# Designing a minibinder against a URO-D domain protein

The target is a uroporphyrinogen decarboxylase (URO-D) domain-containing protein from Dialister invisus, or possibly one domain of it. The site spans several strands, their adjoining loops and nearby helices.

Target sequence: MAKEAIRLGADGIFFASQMSSYDVMDTELYLEYGKPYDLQVLEAAKEGWMNTVHAHGSNVMFDILSDYPANVFNWHAWETLPAIDEAKQLTGKCLMGGLNRTDITNCNRNAIRNQIYASYQLTGGRGLILTPGCVIRYPLNDAMLAYINTAKAFVENHMAL

Starting minibinder, 90 residues: GRSFPPPSELSNARLLLEFGGVLIRVLIPLPKGSAIGIFFRYPFPLKEALEVREELRKRLEELPEDASDEEIVKVINETLREFEERKKKQ

Co-folded model of the target and the binder:
């Protein structure tokens, strides 16, 4: 499935690891039963250029997931660990996250700006996809437009950095 | 740390396979190699999702570099609506 989808033109897979939480599964069980199958899926998708590992839930097994052969690491930054600078250091990957879903939904522009600022300080502004880490339904609404406006305006004001 | 893929690819629609569906991702480039990400779950088969992704890429690339955020959102919403309506005519 994954290899064929990429051959047909998909840019990669979005791999949501559901059992890779210390709250859900014992580490030894995950290493024995979970990780080998995760790696088979990721190997099948290896020709993708934007393969994304999404760490689901709280208390994620980040030290295990950080070594997975993927291009992007995605999690609910600011809501759960790891911290953004820790994730960048340990994975060396593009990070996808950095925005709190509730702040976007509520159009909390100051919170969005603060989160973008912190994300840039912690990453240097490279290898960063700013997103709430959640799937959005179309049509895009005013909250999403506010998110786009706020992010672009903030970065434009900091281009001299 | 590994830098993000080249900026020239950041405004394009991207398609990711997820078990249970397809995600279409639009990347709006920001300076210094970062981007804004917008993700949609697309409930139709992969073949149709590839067509949507390509049409989104094309229309977003046709926008001028100084296109407003409203214009970008309009292109995304109109493109997805058109494909949804095409499906209903079958």
């Amino acid at each position: 499935m994954a290899k064929e989808a990429i051959r047909l033109g998909a840019d990669g897979i979005f791999f949501a690891s559901q059992m890779s939480s210390y709250d859900v599964m014992d580490t030894e069980l995950y290493l024995e039963y979970g990780k080998p199958y995760d790696l088979q899926v990721l190997e099948a998708a290896k020709e993708g250029w934007m393969n994304t590992v999404h760490a689901h839930g709280s208390n994620v097994m980040f030290d295990i997931l950080s070594d997975y052969p993927a291009n992007v690491f995605n999690w609910h930054a600011w809501e759960t660990l790891p911290a953004i600078d820790e994730a960048k250091q340990l994975t060396g990957k593009c990070l996808m996250g950095g925005l709190n879903r509730t702040d976007i939904t509520n159009c909390n522009r100051n919170a969005i700006r603060n989160q973008i600022y912190a994300s840039y300080q912690l990453t240097g502004g490279r290898g960063l996809i700013l997103t709430p880490g959640c799937v959005i339904r179309y049509p895009l609404n005013d909250a999403m437009l506010a998110y786009i406006n706020t992010a672009k305006a903030f970065v434009e004001n900091h281009m001299a950095l | 740390g590994r830098s993000f893929p080249p900026p020239s690819e950041l405004s394009n629609a991207r398609l990711l396979l997820e078990f249970g569906g397809v995600l279409i991702r639009v990347l709006i480039p920001l300076p210094k190699g970062s981007a804004i990400g917008i993700f949609f779950r697309y409930p139709f088969p992969l073949k149709e999702a590839l067509e949507v992704r390509e049409e989104l890429r094309k229309r977003l690339e046709e926008l001028p570099e100084d296109a407003s955020d409203e214009e970008i959102v309009k292109v995304i919403n109109e493109t997805l609506r058109e494909f949804e309506e095409r499906k209903k005519k079958q």

Every structure here is computed, and every binding outcome is a prediction from a modelled interface, not a measurement. Each step makes substitutions in the binder's parent sequence, meaning the best design so far.

## Step 1: L16V and F39P

Assume L16V and F39P are introduced. Is binding predicted to drop? No, it is predicted to rise, and both carry forward.

On binder strand 1, the shorter V16 keeps target G12, I13 and F14 but gives up D11 and M50. On strand 3, P39 trades target M96 and T131 for V135 and I136, preserving the backbone hydrogen bond to I136. Binder F4 also shifts onto target W49, M50 and N71. Smaller side chains may let the strands settle better, though neither substitution is tested alone.

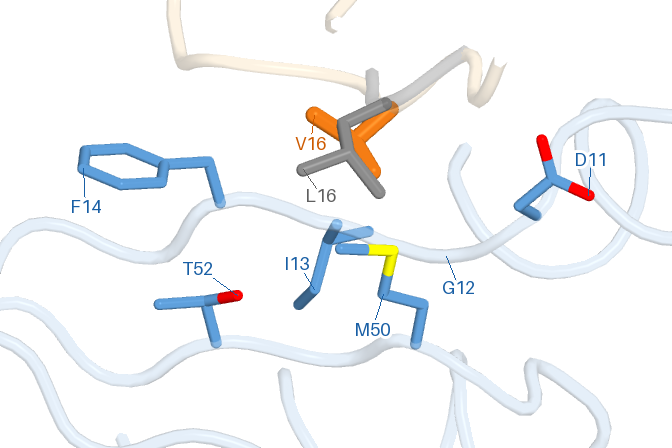
L16V beside target G12, I13, F14 and M50, with the old side chain gray, the new one orange and target residues blue. The close-ups each come from a single predicted structure, whose polar contacts are dashed; the description keeps to bonds found in a majority of the models.

## Step 2: E70D

Rank E70D against the parent sequence: which is predicted to bind more strongly? Neither; they look equivalent, so E70 stays.

On binder helix 2, E70 rests against target L145, which the shorter aspartate scarcely reaches. That contact seems to contribute little.

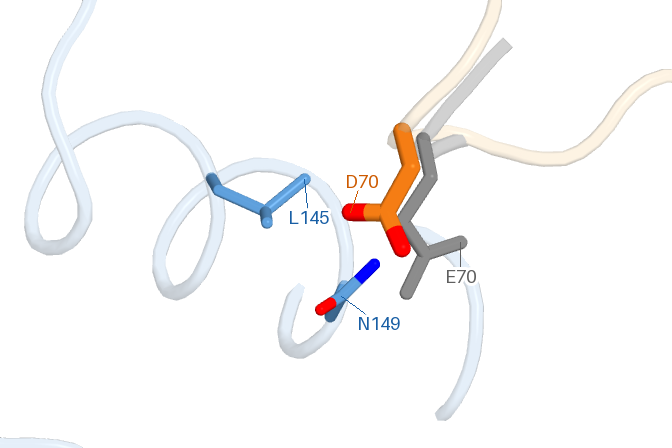
E70D near target L145 and N149.

## Step 3: S34I, R53K and D69S

Are S34I, R53K and D69S together positive, negative or null for predicted affinity? Positive, most likely, and all three are kept.

On strand 3, I34 gives up serine's hydrogen bonds to target Y120 and G125 but extends its packing from Y120 and L128 to L130 and V155. On helix 1, K53 preserves arginine's hydrogen bond to target G9 and salt bridge to D11. On helix 2, S69 still bonds to target N149 but loses I148 and the K152 salt bridge. Filling the hydrophobic patch around binder position 34 is a plausible source of the gain, but is not isolated.

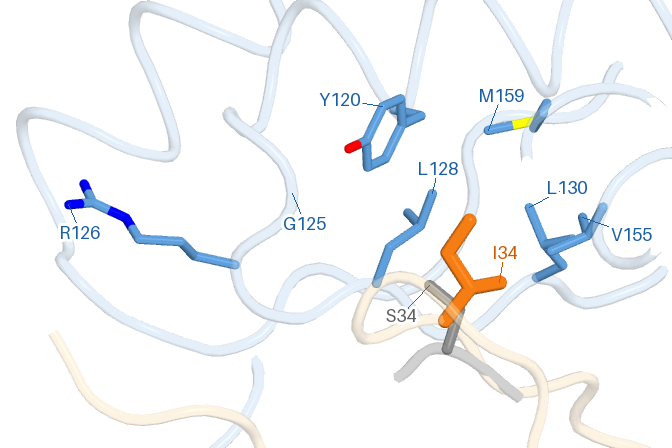
S34I among target Y120, L128, L130 and V155.

## Step 4: K32G

Suppose K32G is made. Is binding expected to weaken? Yes, it is predicted to drop, and K32 is retained.

This binder loop lysine lies against target Y120, M159 and A160, whereas glycine only grazes G125 and R126. Lysine's long hydrocarbon stem probably supplies useful packing, and glycine may also loosen the loop.

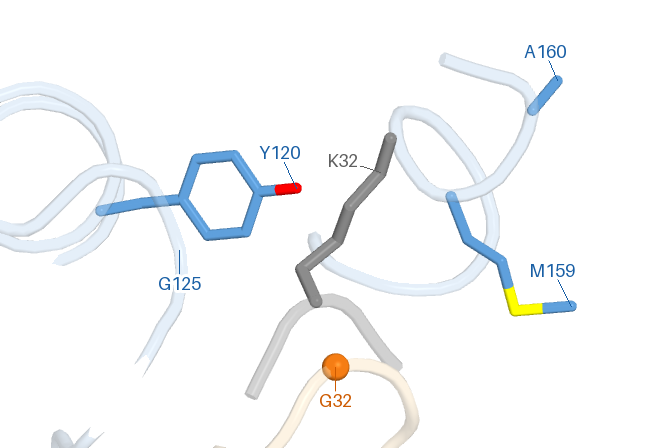
K32G near target Y120, G125, M159 and A160.

## Step 5: E70V and R81V

Which ranks higher in predicted binding, the parent sequence or the variant with E70V and R81V? They look level, so neither substitution is kept.

Both sit on helix 2. V70 still touches target L145 but cannot make glutamate's hydrogen bond to N149, and V81 largely loses arginine's contact with target Y138. These positions appear tolerant, although opposing effects could cancel.

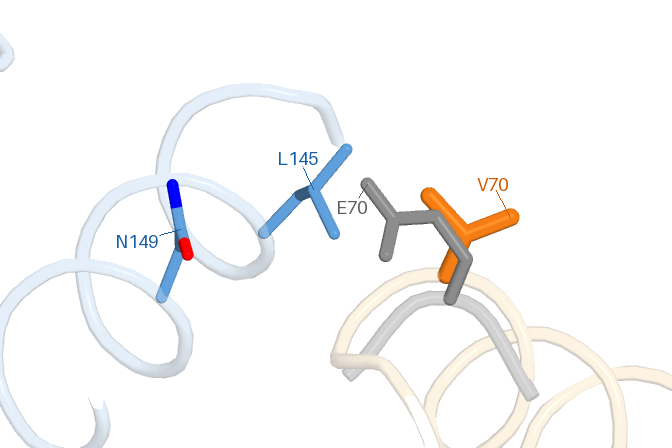
E70V beside target L145 and N149.

## Step 6: F40I

How does F40I rate for predicted affinity: positive, negative or null? Most likely positive, and it joins the parent sequence.

On strand 3, phenylalanine touches target I136, Y138 and L140, while isoleucine keeps only L140. However, the backbone of binder R41 gains a hydrogen bond to target I136, and that of binder G37 gains one to target Y147. The smaller, strand-favoring side chain may help the backbone seat itself.

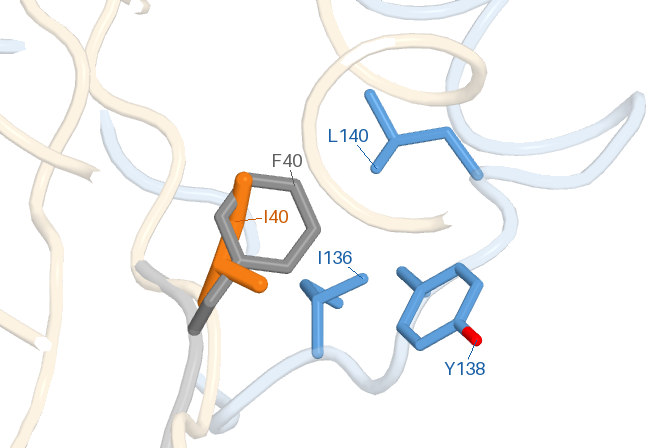
F40I beside target I136, Y138 and L140.

## Step 7: R25L

With R25L in place, is binding predicted to fall? No, it is predicted to stay level, and R25 remains.

On strand 2, arginine lies against target F14 and M96, and leucine meets M50 instead. One nonpolar contact seems able to replace another, suggesting that the positive charge is not essential.

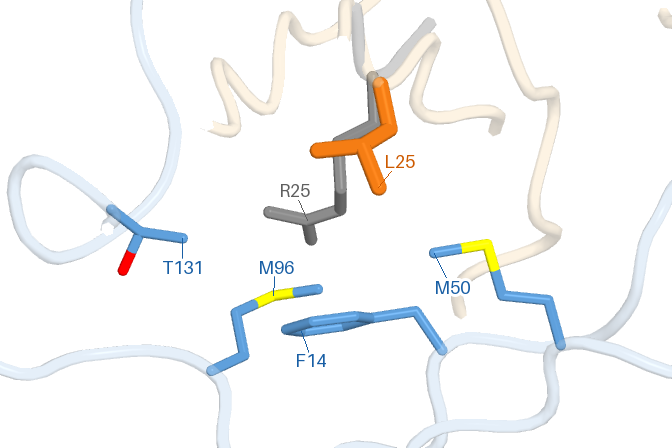
R25L among target F14, M50 and M96.

## Step 8: G33Y

Set G33Y against the parent sequence: which is expected to bind more tightly? Neither stands out, so G33 stays.

Both versions of this loop residue make a backbone hydrogen bond to target L128. The tyrosine ring finds no packing partner on the target, which may be why its bulk adds nothing.

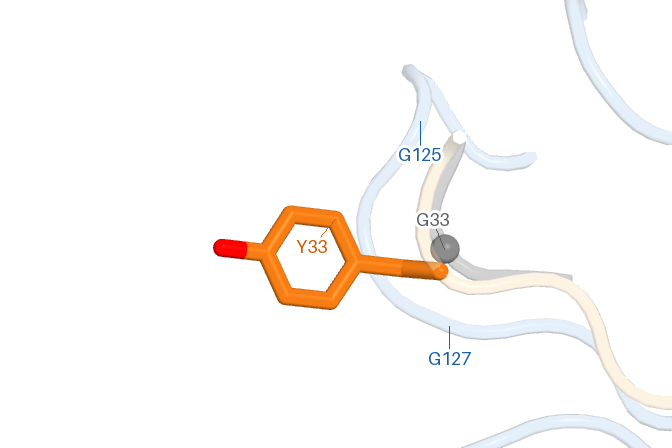
G33Y near target G125 and G127.

## Step 9: V16P, R25L and R41D

Is the combination of V16P, R25L and R41D positive, negative or null for predicted affinity? Strongly negative, most likely, and it is discarded.

The binder shifts on the target. P16 loses valine's faint contacts with target G12 and M50, and L25 keeps target M96 but loses F14. On strand 3, D41 retains arginine's contacts with target V135 and I136 while removing a like charge near R137. Since R25L alone is neutral, one suspect is proline, which lacks a backbone NH and may distort strand 1. A cost from R41D cannot be excluded.

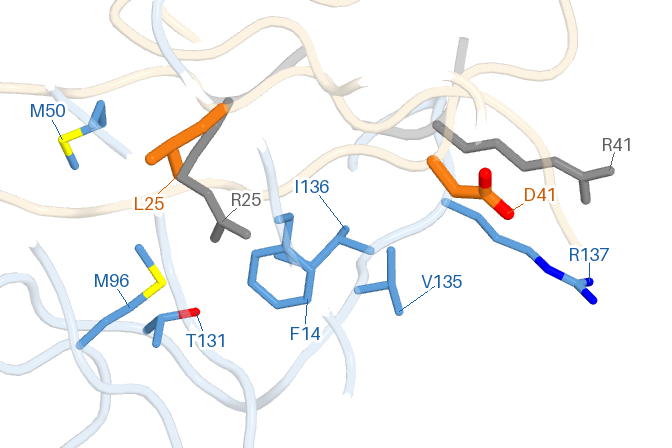
R41D and R25L with target F14, M96, V135, I136 and R137.

## Step 10: L27K

Assume L27K is introduced. Does predicted binding drop? Yes, sharply, so L27 stays.

On strand 2, leucine nestles against target M50 and I129. Lysine makes no lasting contact, the binder changes position, and its F4 leaves target W49, M50 and V72. The cost of burying a charge among hydrophobic residues probably drives the rearrangement.

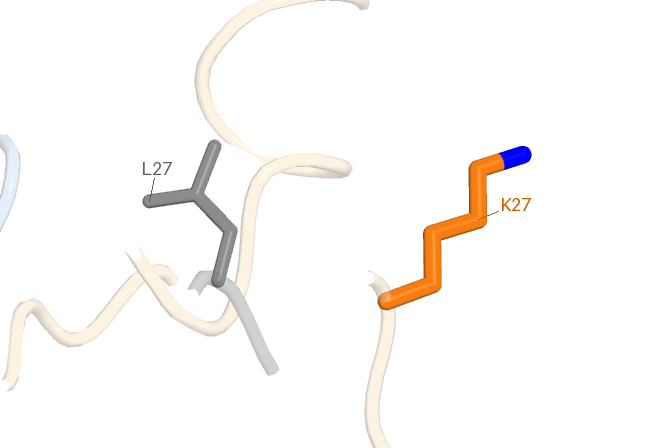
L27K with the old binder laid onto the new pose, and no target residue near enough to draw.

## Step 11: E18A, L80M and E84A

Rank the variant with E18A, L80M and E84A against the parent sequence: which is modelled to bind more strongly? The variant appears stronger, and all three carry forward.

On strand 1, A18 still touches target F14. On helix 2, M80 and A84 both stay against target Y138, although glutamate's hydrogen bond to it is gone. Elsewhere, binder R14 gains a salt bridge to target D11. Removing charges beside aromatic rings may make these surfaces easier to bury, but each substitution's share is unknown.

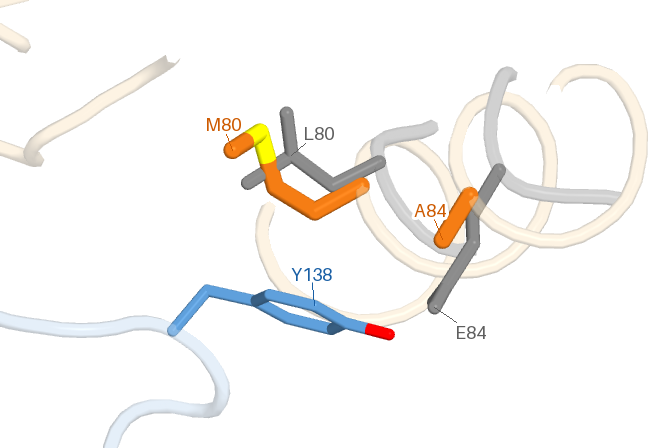
E84A and L80M beside target Y138.

## Step 12: I40K

Does I40K rate as positive, negative or null for predicted affinity? Most likely very negative, and I40 is retained.

In the current parent sequence, I40 only brushes target I136, Y138 and L140. With lysine, the binder cannot be placed reliably, so there are no new contacts to interpret. A charge may be poorly tolerated beside this largely nonpolar target loop.

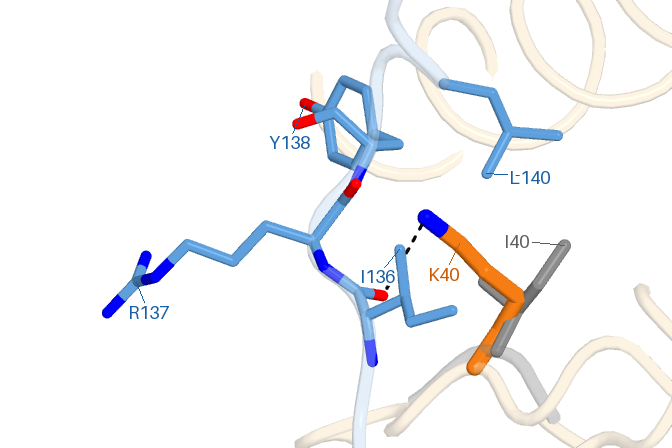
I40K with target I136, R137, Y138 and L140.

## Step 13: I34L

If I34L is made, is binding expected to decline? No, it is predicted to hold steady, and I34 remains.

Leucine preserves this strand 3 position's contacts with target Y120 and L128 and also reaches V155. The patch seems to accept either branched hydrophobic shape.

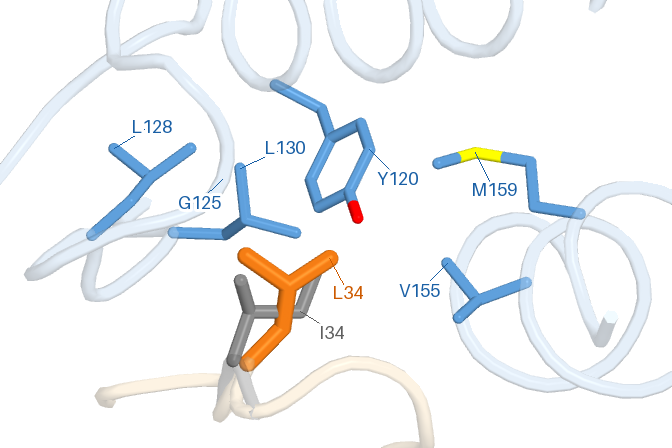
I34L among target Y120, L128, L130 and V155.

## Step 14: F4S

Between F4S and the parent sequence, which is predicted to bind more strongly? The parent sequence is, so F4 stays.

From the binder's N-terminal loop, phenylalanine reaches target W49, M50, N71, V72 and C94. Serine merely skims W49 and N71, and is probably too small and polar to cover this mostly hydrophobic surface.

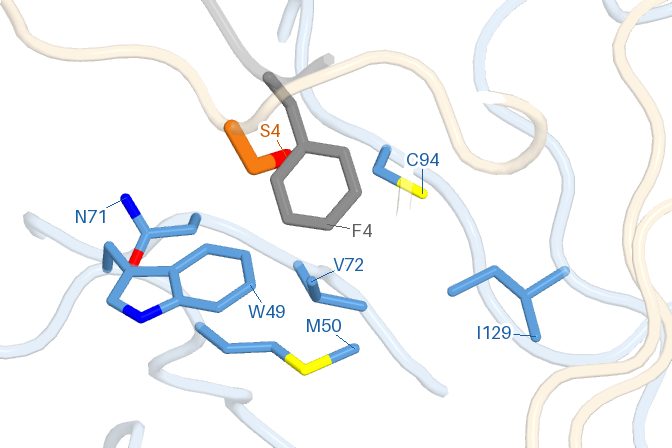
F4S among target W49, M50, N71, V72 and C94.

## Step 15: L17F, R25G and R81E

Taken together, are L17F, R25G and R81E positive, negative or null for predicted affinity? Negative, most likely, and none is kept.

On strand 1, L17 contacts target A2, A5 and I13 and pairs its backbone with G12 and F14; F17 holds none of these steadily. G25 loses arginine's packing against target M50, T52 and M96 and its hydrogen bond to T52. Binder position 81 is marginal before and after, so the strand substitutions are the likelier causes.

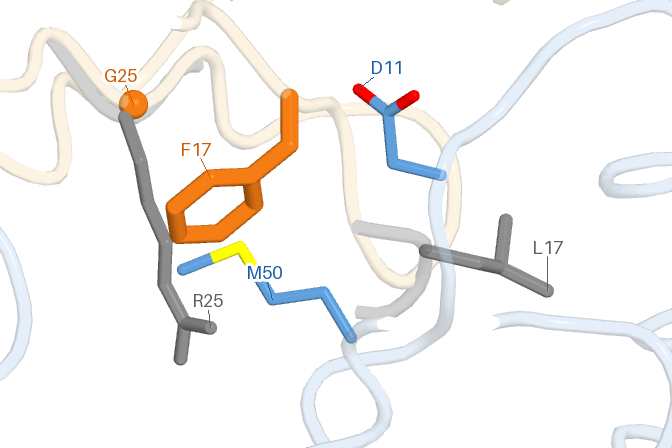
L17F and R25G near target D11 and M50, with the old binder laid onto the new pose.

## Step 16: P7E, L15H and R81I

Suppose P7E, L15H and R81I are introduced. Is binding predicted to drop? Yes, it is, and the parent sequence stands.

In the N-terminal loop, E7 loses proline's contacts with target G127, L128 and I129. On strand 1, H15 still touches target A10 but lacks leucine's backbone hydrogen bonds to D11. Binder I81 remains peripheral, while binder F4 leaves target W49, M50 and N71. A loosened loop, weaker strand pairing or both could explain the result.

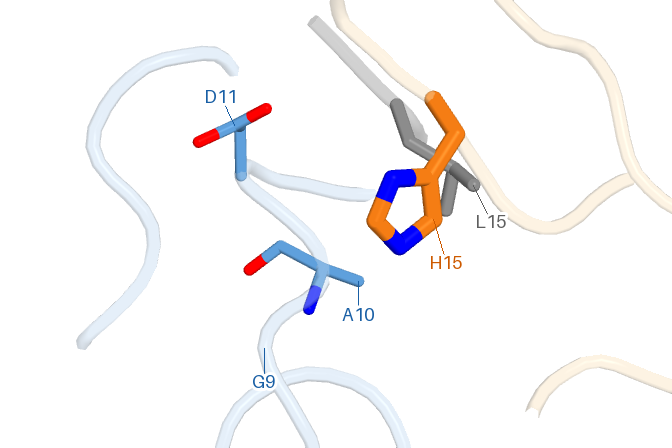
L15H beside target G9, A10 and D11.

## Step 17: R25G and P39F

Rank R25G with P39F against the parent sequence: which is expected to bind more strongly? The parent sequence, by a wide margin, so both are discarded.

G25 again loses target M50, T52 and M96. F39 keeps the backbone bond to target I136 but exchanges proline's packing against T131, C134 and I136 for M96. This fits a preference for proline at binder position 39 and a substantial side chain at 25, though their effects cannot be separated.

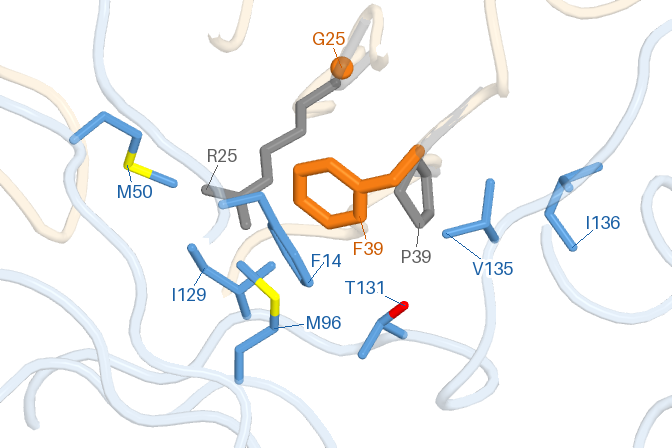
P39F and R25G with target M50, M96, T131 and I136.

## The resulting design

The best design comes from step 11 and carries L16V, E18A, S34I, F39P, F40I, R53K, D69S, L80M and E84A. It is predicted to bind far better than the start, with a confidently modelled interface.

Final sequence: GRSFPPPSELSNARLVLAFGGVLIRVLIPLPKGIAIGIPIRYPFPLKEALEVKEELRKRLEELPEDASSEEIVKVINETMREFAERKKKQ

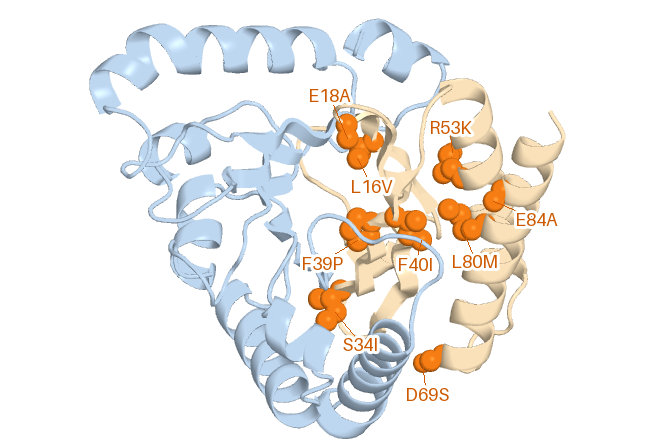
The whole final complex, with the target pale blue, the binder pale orange and side chains that differ from the start as orange spheres.

## What this target wants from a binder

The predictions favor backbone pairing surrounded by nonpolar packing. Binder L15 and L17 pair with target D11, G12 and F14, while binder A35, G37, P39 and R41 pair with target L130 and I136. Along these strands, the favored designs have compact V16, A18, P39 and I40, with isoleucine or leucine at 34. Of the substitutions kept, only F40I is shown to help on its own.

Around the strands, the predictions favor aromatic binder F4 against target W49 and M50, hydrophobic L27 against target I129, and the long K32 side chain near target Y120 and M159. The best design also presents nonpolar M80 and A84 to target Y138. Binder position 25 accepts arginine or leucine, and 33, 70 and 81 appear tolerant.

The clearest things to avoid are lysine at binder position 27 or 40 and stripping the side chain down at 4 or 32. Combined substitutions also cast doubt on glutamate at 7, histidine at 15, proline at 16, glycine at 25 and phenylalanine at 17 or 39.